# Nanobody mutants against odorant binding protein 20 (Obtectomera)

Target, odorant binding protein 20: MFNVYFCVFVCGVLSLNIKASSLDDLKLKYVEVIIECSNDYPITVADMTELRKKIMPDSEPIKCLFACVYKKTGMMNEKGELSVDGVNEMSRKYLADDPAKIKKSEEFTEACKSVNDVAVNDGERGCERAALIFKCTVEKAPDFDLI

Starting nanobody (VHH), the first baseline: QVQLVESGGGLVQAGDSLRLSCAASGRNFLLYDMGWFRQALGKEREFVAVIDGFDEDTYYTDSVKGRFTISRDNAKNTVYLQMNSLKPEDTAVYYCARGKPYLGGGYYLPSGYDYWGQGTQVTVSS

## The site and the starting interface

Structures and outcomes on this page were all computed; none has been measured at the bench. Residues are numbered sequentially along each chain, not by an antibody scheme.

The nanobody sat on a largely hydrophobic face of the target. Helices supplied Phe6, Leu28, Val31, Ile34, Ile35, Val45 and Met48, with polar or charged residues among them: Asp24, Lys27, Glu32, Ser38, Asn39 and Arg52. Loops added Met1, Phe2, Asn3, Ile43 and Thr44.

In the nanobody's CDR1, Asn28 hydrogen-bonded to target Ser38, Leu30 lay against Ile43 and Val45, and Tyr32 against Ile35. In CDR2, Phe54 covered Met48 and its backbone hydrogen-bonded to Arg52, while Glu56 formed a salt bridge with Arg52. In CDR3, Pro101 met Ile35, and Tyr102 packed on Asp24, Lys27 and Leu28 and hydrogen-bonded to Asp24.

Each mutant was built on the baseline, the best design so far, and replaced it only if the prediction ranked it higher.

## F54L

This mutation changed the CDR2 phenylalanine that covered the target's Met48. It swapped an aromatic ring for a smaller, branched aliphatic side chain.

The mutant came out behind in the prediction, so the baseline stayed. Leu54 kept the backbone hydrogen bond to Arg52 but packed on Phe2 and Phe6 instead of Met48. Leucine is still hydrophobic, so the loss of the broad aromatic surface is the likelier problem.

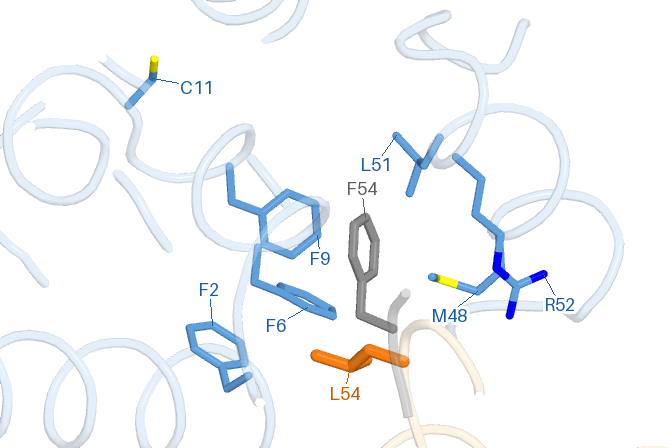
F54L in CDR2, with target residues Phe2, Phe6, Met48 and Arg52 among those drawn; old side chain gray, new one orange, target blue. These views use one predicted model apiece and draw its polar contacts as dashes; the discussion ignores those that don't recur across predictions.

## E56D

Glu56, also in CDR2, packed on the target's Arg52 and formed a salt bridge with it. Aspartate keeps the negative charge on a shorter side chain.

The calculation strongly disfavored this mutant, and the baseline was kept. The complex could not be placed with confidence, so no new contacts can be read. The shorter side chain may not have reached Arg52 as well.

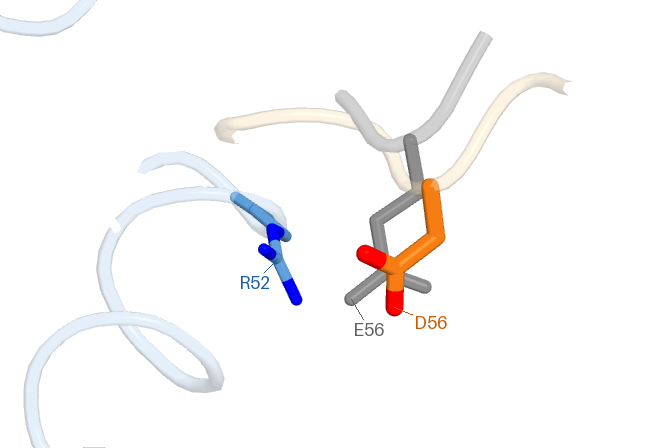
E56D in CDR2, facing target Arg52.

## D33E, Y102A and L103I

Three mutations were made together. Tyr102 in CDR3 touched the target's Asp24, Lys27 and Leu28, with a hydrogen bond to Asp24. Asp33 in CDR1 and Leu103 in CDR3 had no steady contact with the target.

The mutant was predicted to bind more weakly and was not carried forward. Ala102 packed on Leu28 and Val31 but lost the hydrogen bond to Asp24. Elsewhere, Phe54 gained Tyr5, while Glu56 lost its packing and salt bridge with Arg52. Losing the large, polar-tipped tyrosine probably hurt, though the three mutations were not separated.

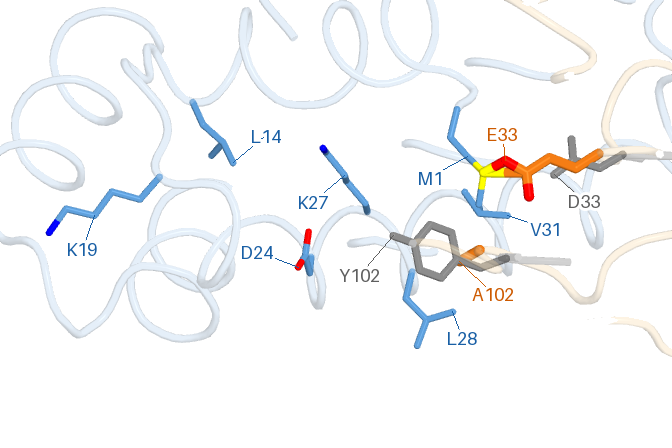
Y102A and D33E, with target residues Asp24, Lys27, Leu28 and Val31 among those drawn.

## L30N and D57E

Leu30 in CDR1 packed on the target's Ile43 and Val45. Asp57 in CDR2 had no steady contact. The pair put a polar amide at position 30 and lengthened the acid at position 57.

The modelled interface deteriorated badly, and the baseline stood. No reliable arrangement emerged to show what either new residue touched. A polar side chain facing Ile43 and Val45 is a plausible cause, but D57E cannot be ruled out.

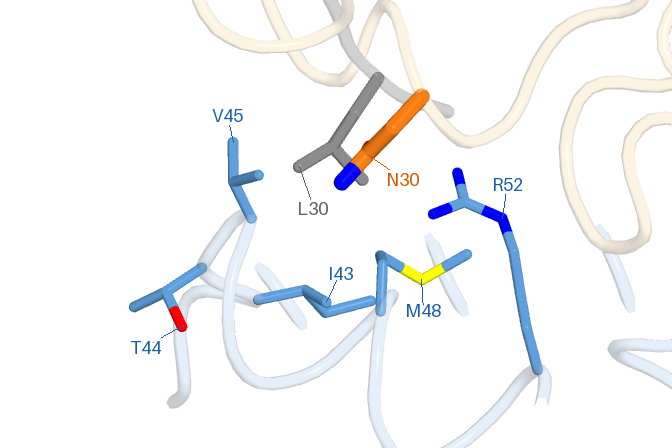
L30N in CDR1, near target residues Ile43, Val45 and Met48.

## R27N and L30F

Here Leu30 became a larger aromatic residue. Arg27, its CDR1 neighbor, which only grazed the target's Asn39, became a shorter, uncharged one.

The pair was predicted to impair binding, so neither mutation was kept. The model gave no trustworthy placement. Phenylalanine is hydrophobic, so polarity cannot be the objection at position 30; its bulk may be, unless the loss of Arg27 was responsible.

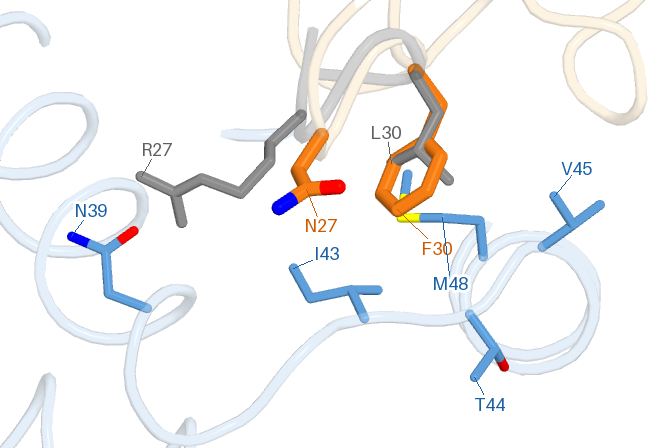
L30F and R27N in CDR1, with target residues Asn39, Ile43 and Val45 among those drawn.

## P101R, L103P and G104A

All three mutations fell in CDR3. Pro101 packed on the target's Ile35; Leu103 and Gly104 made no steady contact.

This mutant came out far behind in the prediction, leaving the baseline unchanged. Its binding pose was too uncertain to interpret. Arginine would set a charge against hydrophobic Ile35, and a new proline could restrict the loop, but the trial cannot apportion the blame.

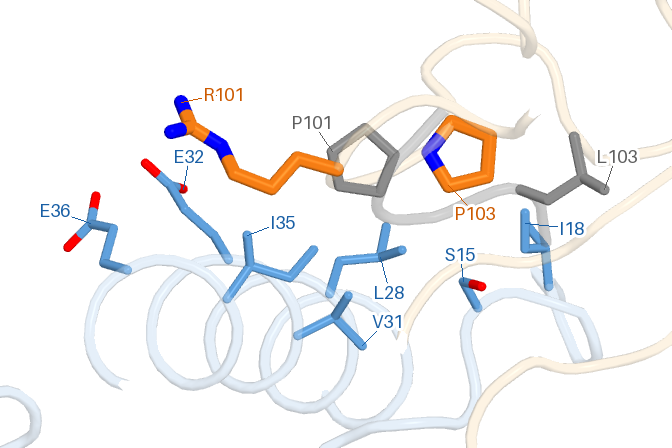
P101R and L103P in CDR3, near target residues Val31, Glu32 and Ile35.

## N28K and E56L

N28K replaced the CDR1 asparagine that hydrogen-bonded to the target's Ser38 with a longer, positively charged residue. E56L removed the acid that formed the salt bridge with Arg52 and put a hydrophobic side chain in its place.

The calculation favored the pair, and both mutations entered the baseline. Lys28 hydrogen-bonded to the backbone of Ile35 and to Asn39, and packed on Ser38 and Asn39. Leu56 still packed on Arg52, without the salt bridge. Lysine's longer reach probably helped, but the two contributions were not separated.

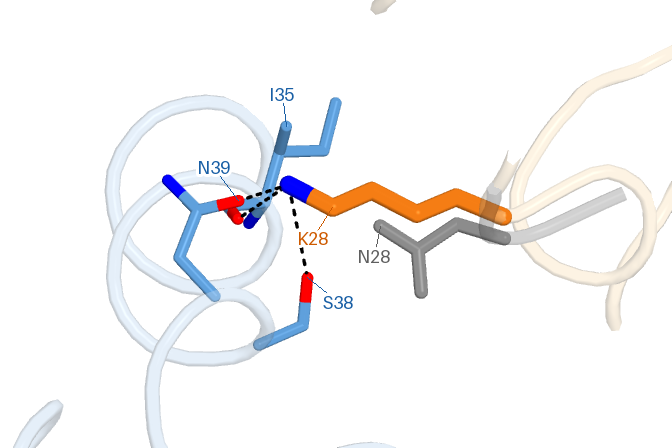
N28K in CDR1, with target residues Ile35, Ser38 and Asn39.

## Y102I

Tyr102 still packed on the target's Asp24, Lys27 and Leu28 and hydrogen-bonded to Asp24. Isoleucine is hydrophobic but has neither a ring nor a hydroxyl.

On its own, this mutation was predicted to bind much more weakly, and the baseline was retained. The model did not settle on a dependable pose. Isoleucine's side chain cannot hydrogen-bond to Asp24, which is the simplest explanation.

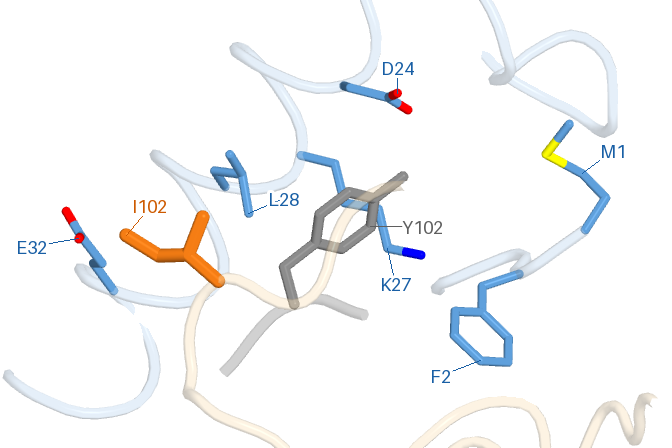
Y102I in CDR3, with target residues Asp24, Lys27 and Leu28 among those drawn.

## F54S and Y102R

In the current baseline, Phe54 packed on the target's Asn3, Met48, Leu51 and Arg52, with its backbone hydrogen-bonded to Arg52. It became a small polar serine, while Tyr102, with its contacts around Asp24, became a positively charged arginine.

The prediction put this mutant far behind, and neither mutation was adopted. With the pose unresolved, the new contacts are unknown. Serine offers little hydrophobic surface for Met48 and Leu51, though either mutation could have done the damage.

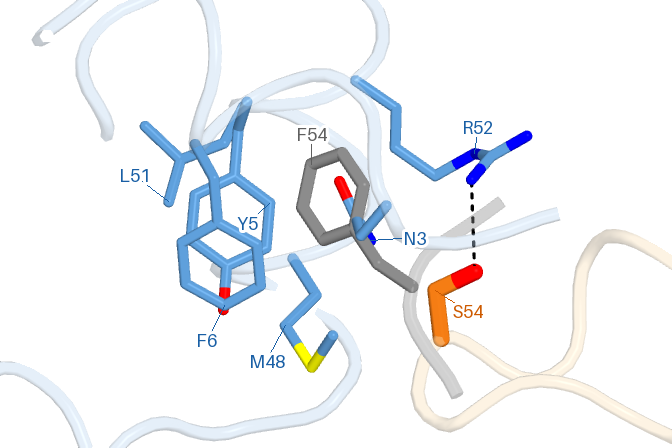
F54S in CDR2, with target residues Asn3, Met48, Leu51 and Arg52 among those drawn.

## L30T and G104E

Leu30 now packed on the target's Ile43, Thr44, Val45 and Met48, and Gly104 made a backbone-to-backbone hydrogen bond with Met1. The mutations introduced a smaller, more polar side chain at position 30 and a negative charge at position 104.

Together they were predicted to impair binding severely, so the baseline held. No confident contacts could be assigned. Threonine would cover less of this hydrophobic patch, but G104E may have contributed as much.

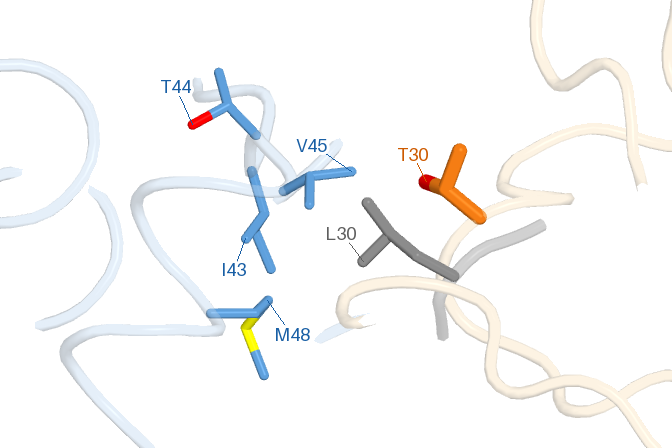
L30T in CDR1, with target residues Ile43, Thr44, Val45 and Met48.

## R27Y and F54Y

Arg27 still only brushed the target's Asn39, while Phe54 packed on Asn3, Met48, Leu51 and Arg52. Both became tyrosine, which at position 54 keeps the ring and adds a hydroxyl.

The double mutant was disfavored by the calculation and set aside. Tyr54 kept Met48 and the backbone hydrogen bond to Arg52 but lost its other packing, and Tyr27 had no steady contact. Nearby, Lys28 lost its hydrogen bond to the Ile35 backbone, and Ile43 was touched by Leu31 instead of Leu30. The added hydroxyl may suit this hydrophobic pocket poorly, though R27Y clouds the reading.

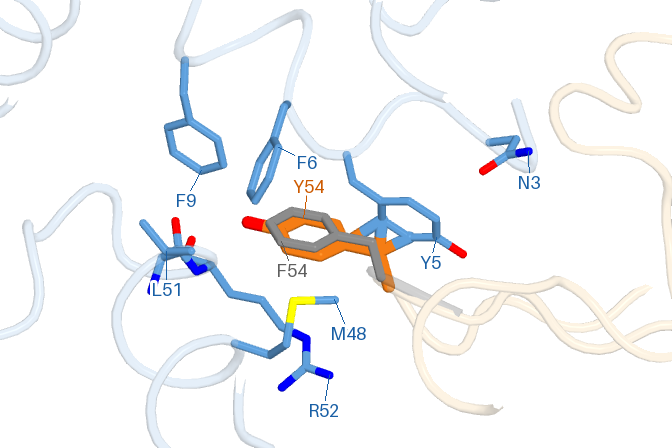
F54Y in CDR2, with target residues Asn3, Met48, Leu51 and Arg52 among those drawn.

## D33S

Asp33 in CDR1 packed on the target's Met1 in the current baseline. Serine is smaller and uncharged.

This single mutation came out behind, and Asp33 was kept. Ser33 made no steady contact, and the whole pose shifted: Phe54 lost Leu51 and Arg52, Tyr59 lost Met1, and Pro101 gained Val31. The smaller side chain may simply have failed to hold Met1.

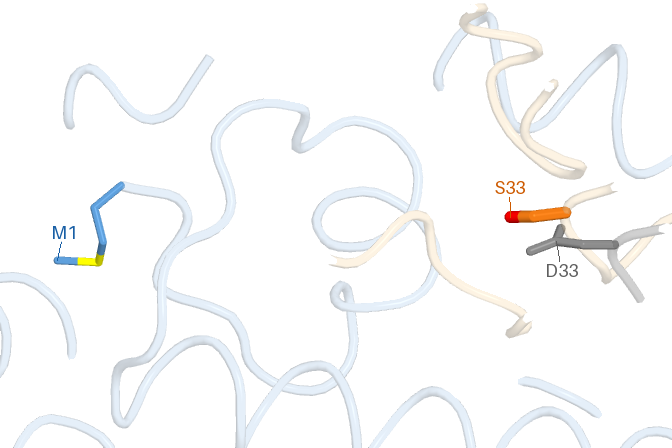
D33S in CDR1, near target Met1.

## Y59W, L103F and G105A

Tyr59 in CDR2 packed on the target's Met1, which Leu103 and Gly105 in CDR3 only just reached. All three gained bulk.

The modelled interface deteriorated sharply, and the baseline was unchanged. The new residues could not be placed reliably. Crowding around Met1 is possible, but no single mutation can be blamed.

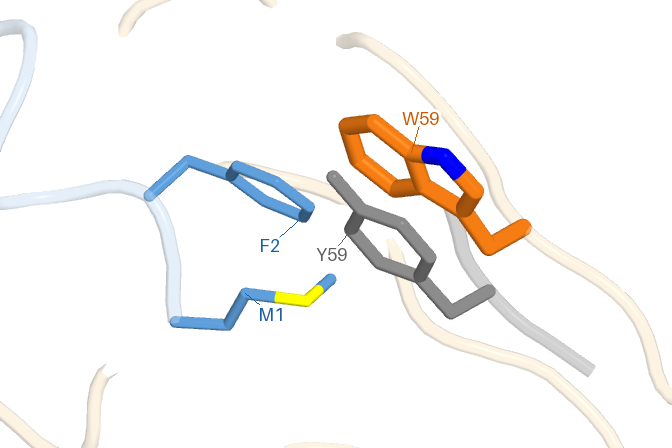
Y59W in CDR2, near target residues Met1 and Phe2.

## L31W, D55L and Y102F

Leu31 in CDR1 packed on the target's Ile35, and Asp55 in CDR2 skimmed Asn3, Val4 and Tyr5. Y102F kept the aromatic ring at position 102 but removed the hydroxyl, and with it the side chain's means of hydrogen-bonding to Asp24.

The triple mutant was predicted to bind far more weakly and was dropped. It yielded no dependable pose. The lost hydroxyl is a reasonable suspect, alongside the bulkier Trp31 and the uncharged Leu55.

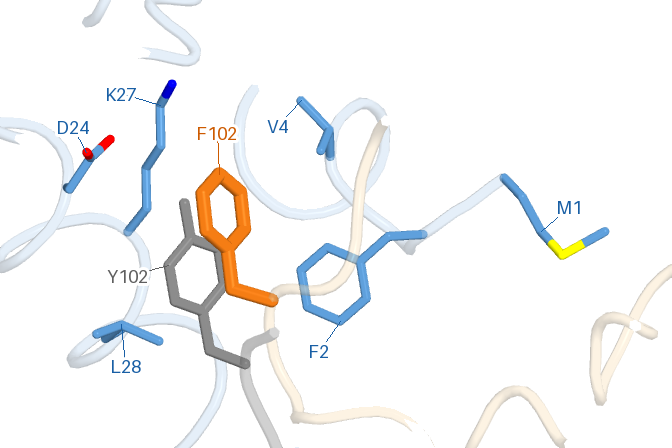
Y102F in CDR3, with target residues Asp24, Lys27 and Leu28 among those drawn.

## L103V

Leu103 in CDR3 made only slight contact with the target's Met1. Valine is also hydrophobic but shorter.

Even this small change was predicted to impair binding, and Leu103 stayed. Val103 had no steady contact with the target. Its shorter side chain may not have reached Met1, though so slight a contact explains the result only in part.

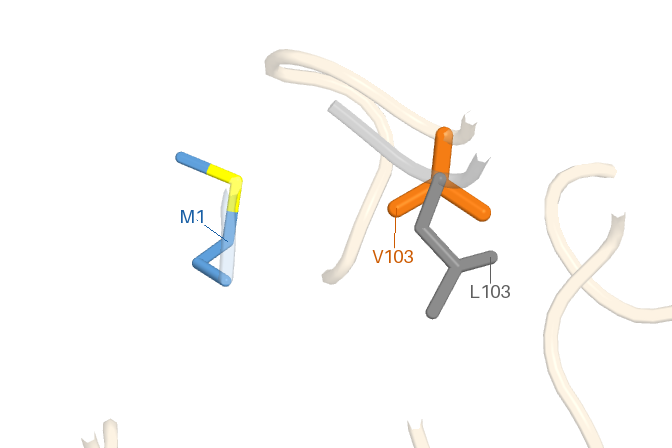
L103V in CDR3, near target Met1.

## G53A

Gly53 in CDR2 lay at the edge of contact with the target's Met48 and Arg52. Alanine adds one methyl group.

The mutant was predicted to improve binding, and G53A joined the baseline. Ala53 touched Phe2, Met48 and Arg52 only lightly, and Lys28 lost its packing on Asn39. These contacts do not explain the gain.

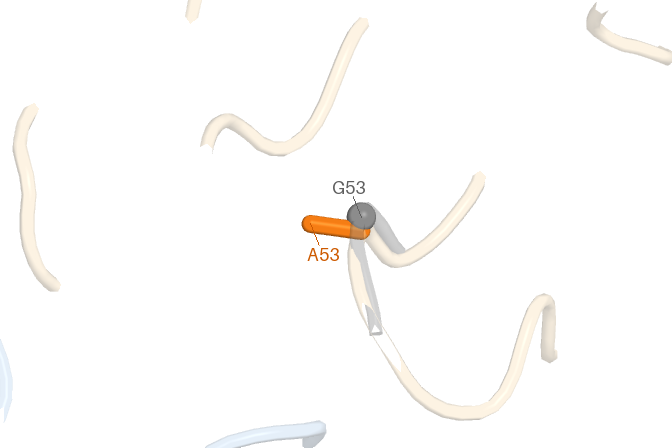
G53A in CDR2; no target residue lies close enough to be drawn.

## D52E, K100R and G112Q

Asp52 in CDR2 packed on the target's Met1 and hydrogen-bonded to the backbone of Phe2. Lys100 and Gly112 in CDR3 had no steady contact. D52E and K100R kept the charge at their positions, while G112Q added a polar side chain.

The calculation favored the triple mutant, and all three mutations were carried forward. Glu52 only skirted Met1 and Phe2, while Arg100 and Gln112 still made no steady contact. Nearby, the backbone of Ala53 gained a hydrogen bond to Arg52, Phe54 exchanged Tyr5 for Val31, and Asp55 packed on Asn3. The gain may come from this resettled CDR2, but which mutation caused it is unknown.

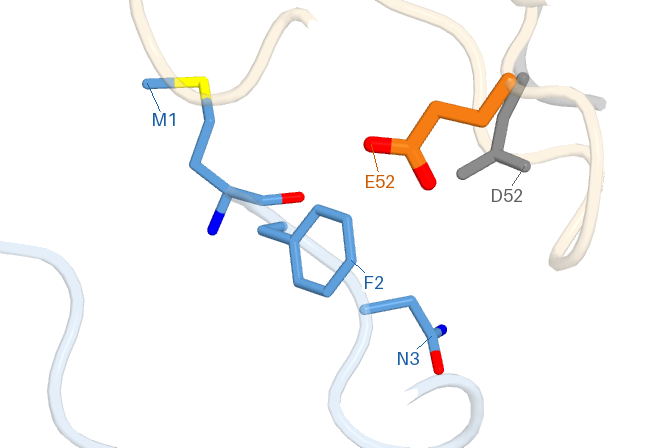
D52E in CDR2, with target residues Met1, Phe2 and Asn3.

## The final design

The best design carried N28K, D52E, G53A, E56L, K100R and G112Q, and was predicted to bind much more tightly than the starting nanobody.

Final nanobody: QVQLVESGGGLVQAGDSLRLSCAASGRKFLLYDMGWFRQALGKEREFVAVIEAFDLDTYYTDSVKGRFTISRDNAKNTVYLQMNSLKPEDTAVYYCARGRPYLGGGYYLPSQYDYWGQGTQVTVSS

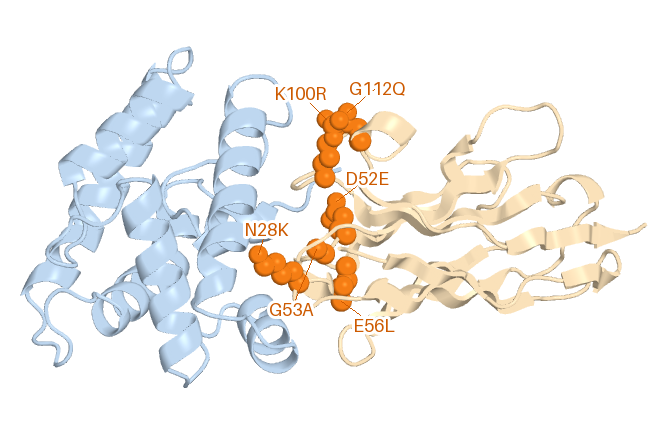
The whole final complex, target pale blue and nanobody pale orange, with the side chains that differ from the start as orange spheres.

## What this target wants from a binder

The predictions favor a tyrosine at position 102, set against the target's Asp24, Lys27 and Leu28. Alanine, isoleucine, arginine and phenylalanine all fared worse there, although only isoleucine was tried alone. Ring and hydroxyl both seem worth keeping.

Position 54 favors phenylalanine over the target's Met48. Leucine alone fell behind, as did tyrosine and serine in combinations. Position 30 appears to want leucine against Ile43, Val45 and Met48: mutants with asparagine, threonine or phenylalanine there all lost, each with a second mutation present.

At position 28, a long, positively charged lysine that can reach Asn39 and the backbone of Ile35 looks promising, though it was tested only alongside E56L. Position 56 did not need its salt bridge with Arg52 once both changes were made, yet shortening the acid to aspartate was costly.

Around the target's Met1, the predictions advise against trimming Asp33 to serine or Leu103 to valine. Added bulk there is doubtful too, but was tried only in a combination. Alanine is favored at position 53, for reasons the contacts do not show.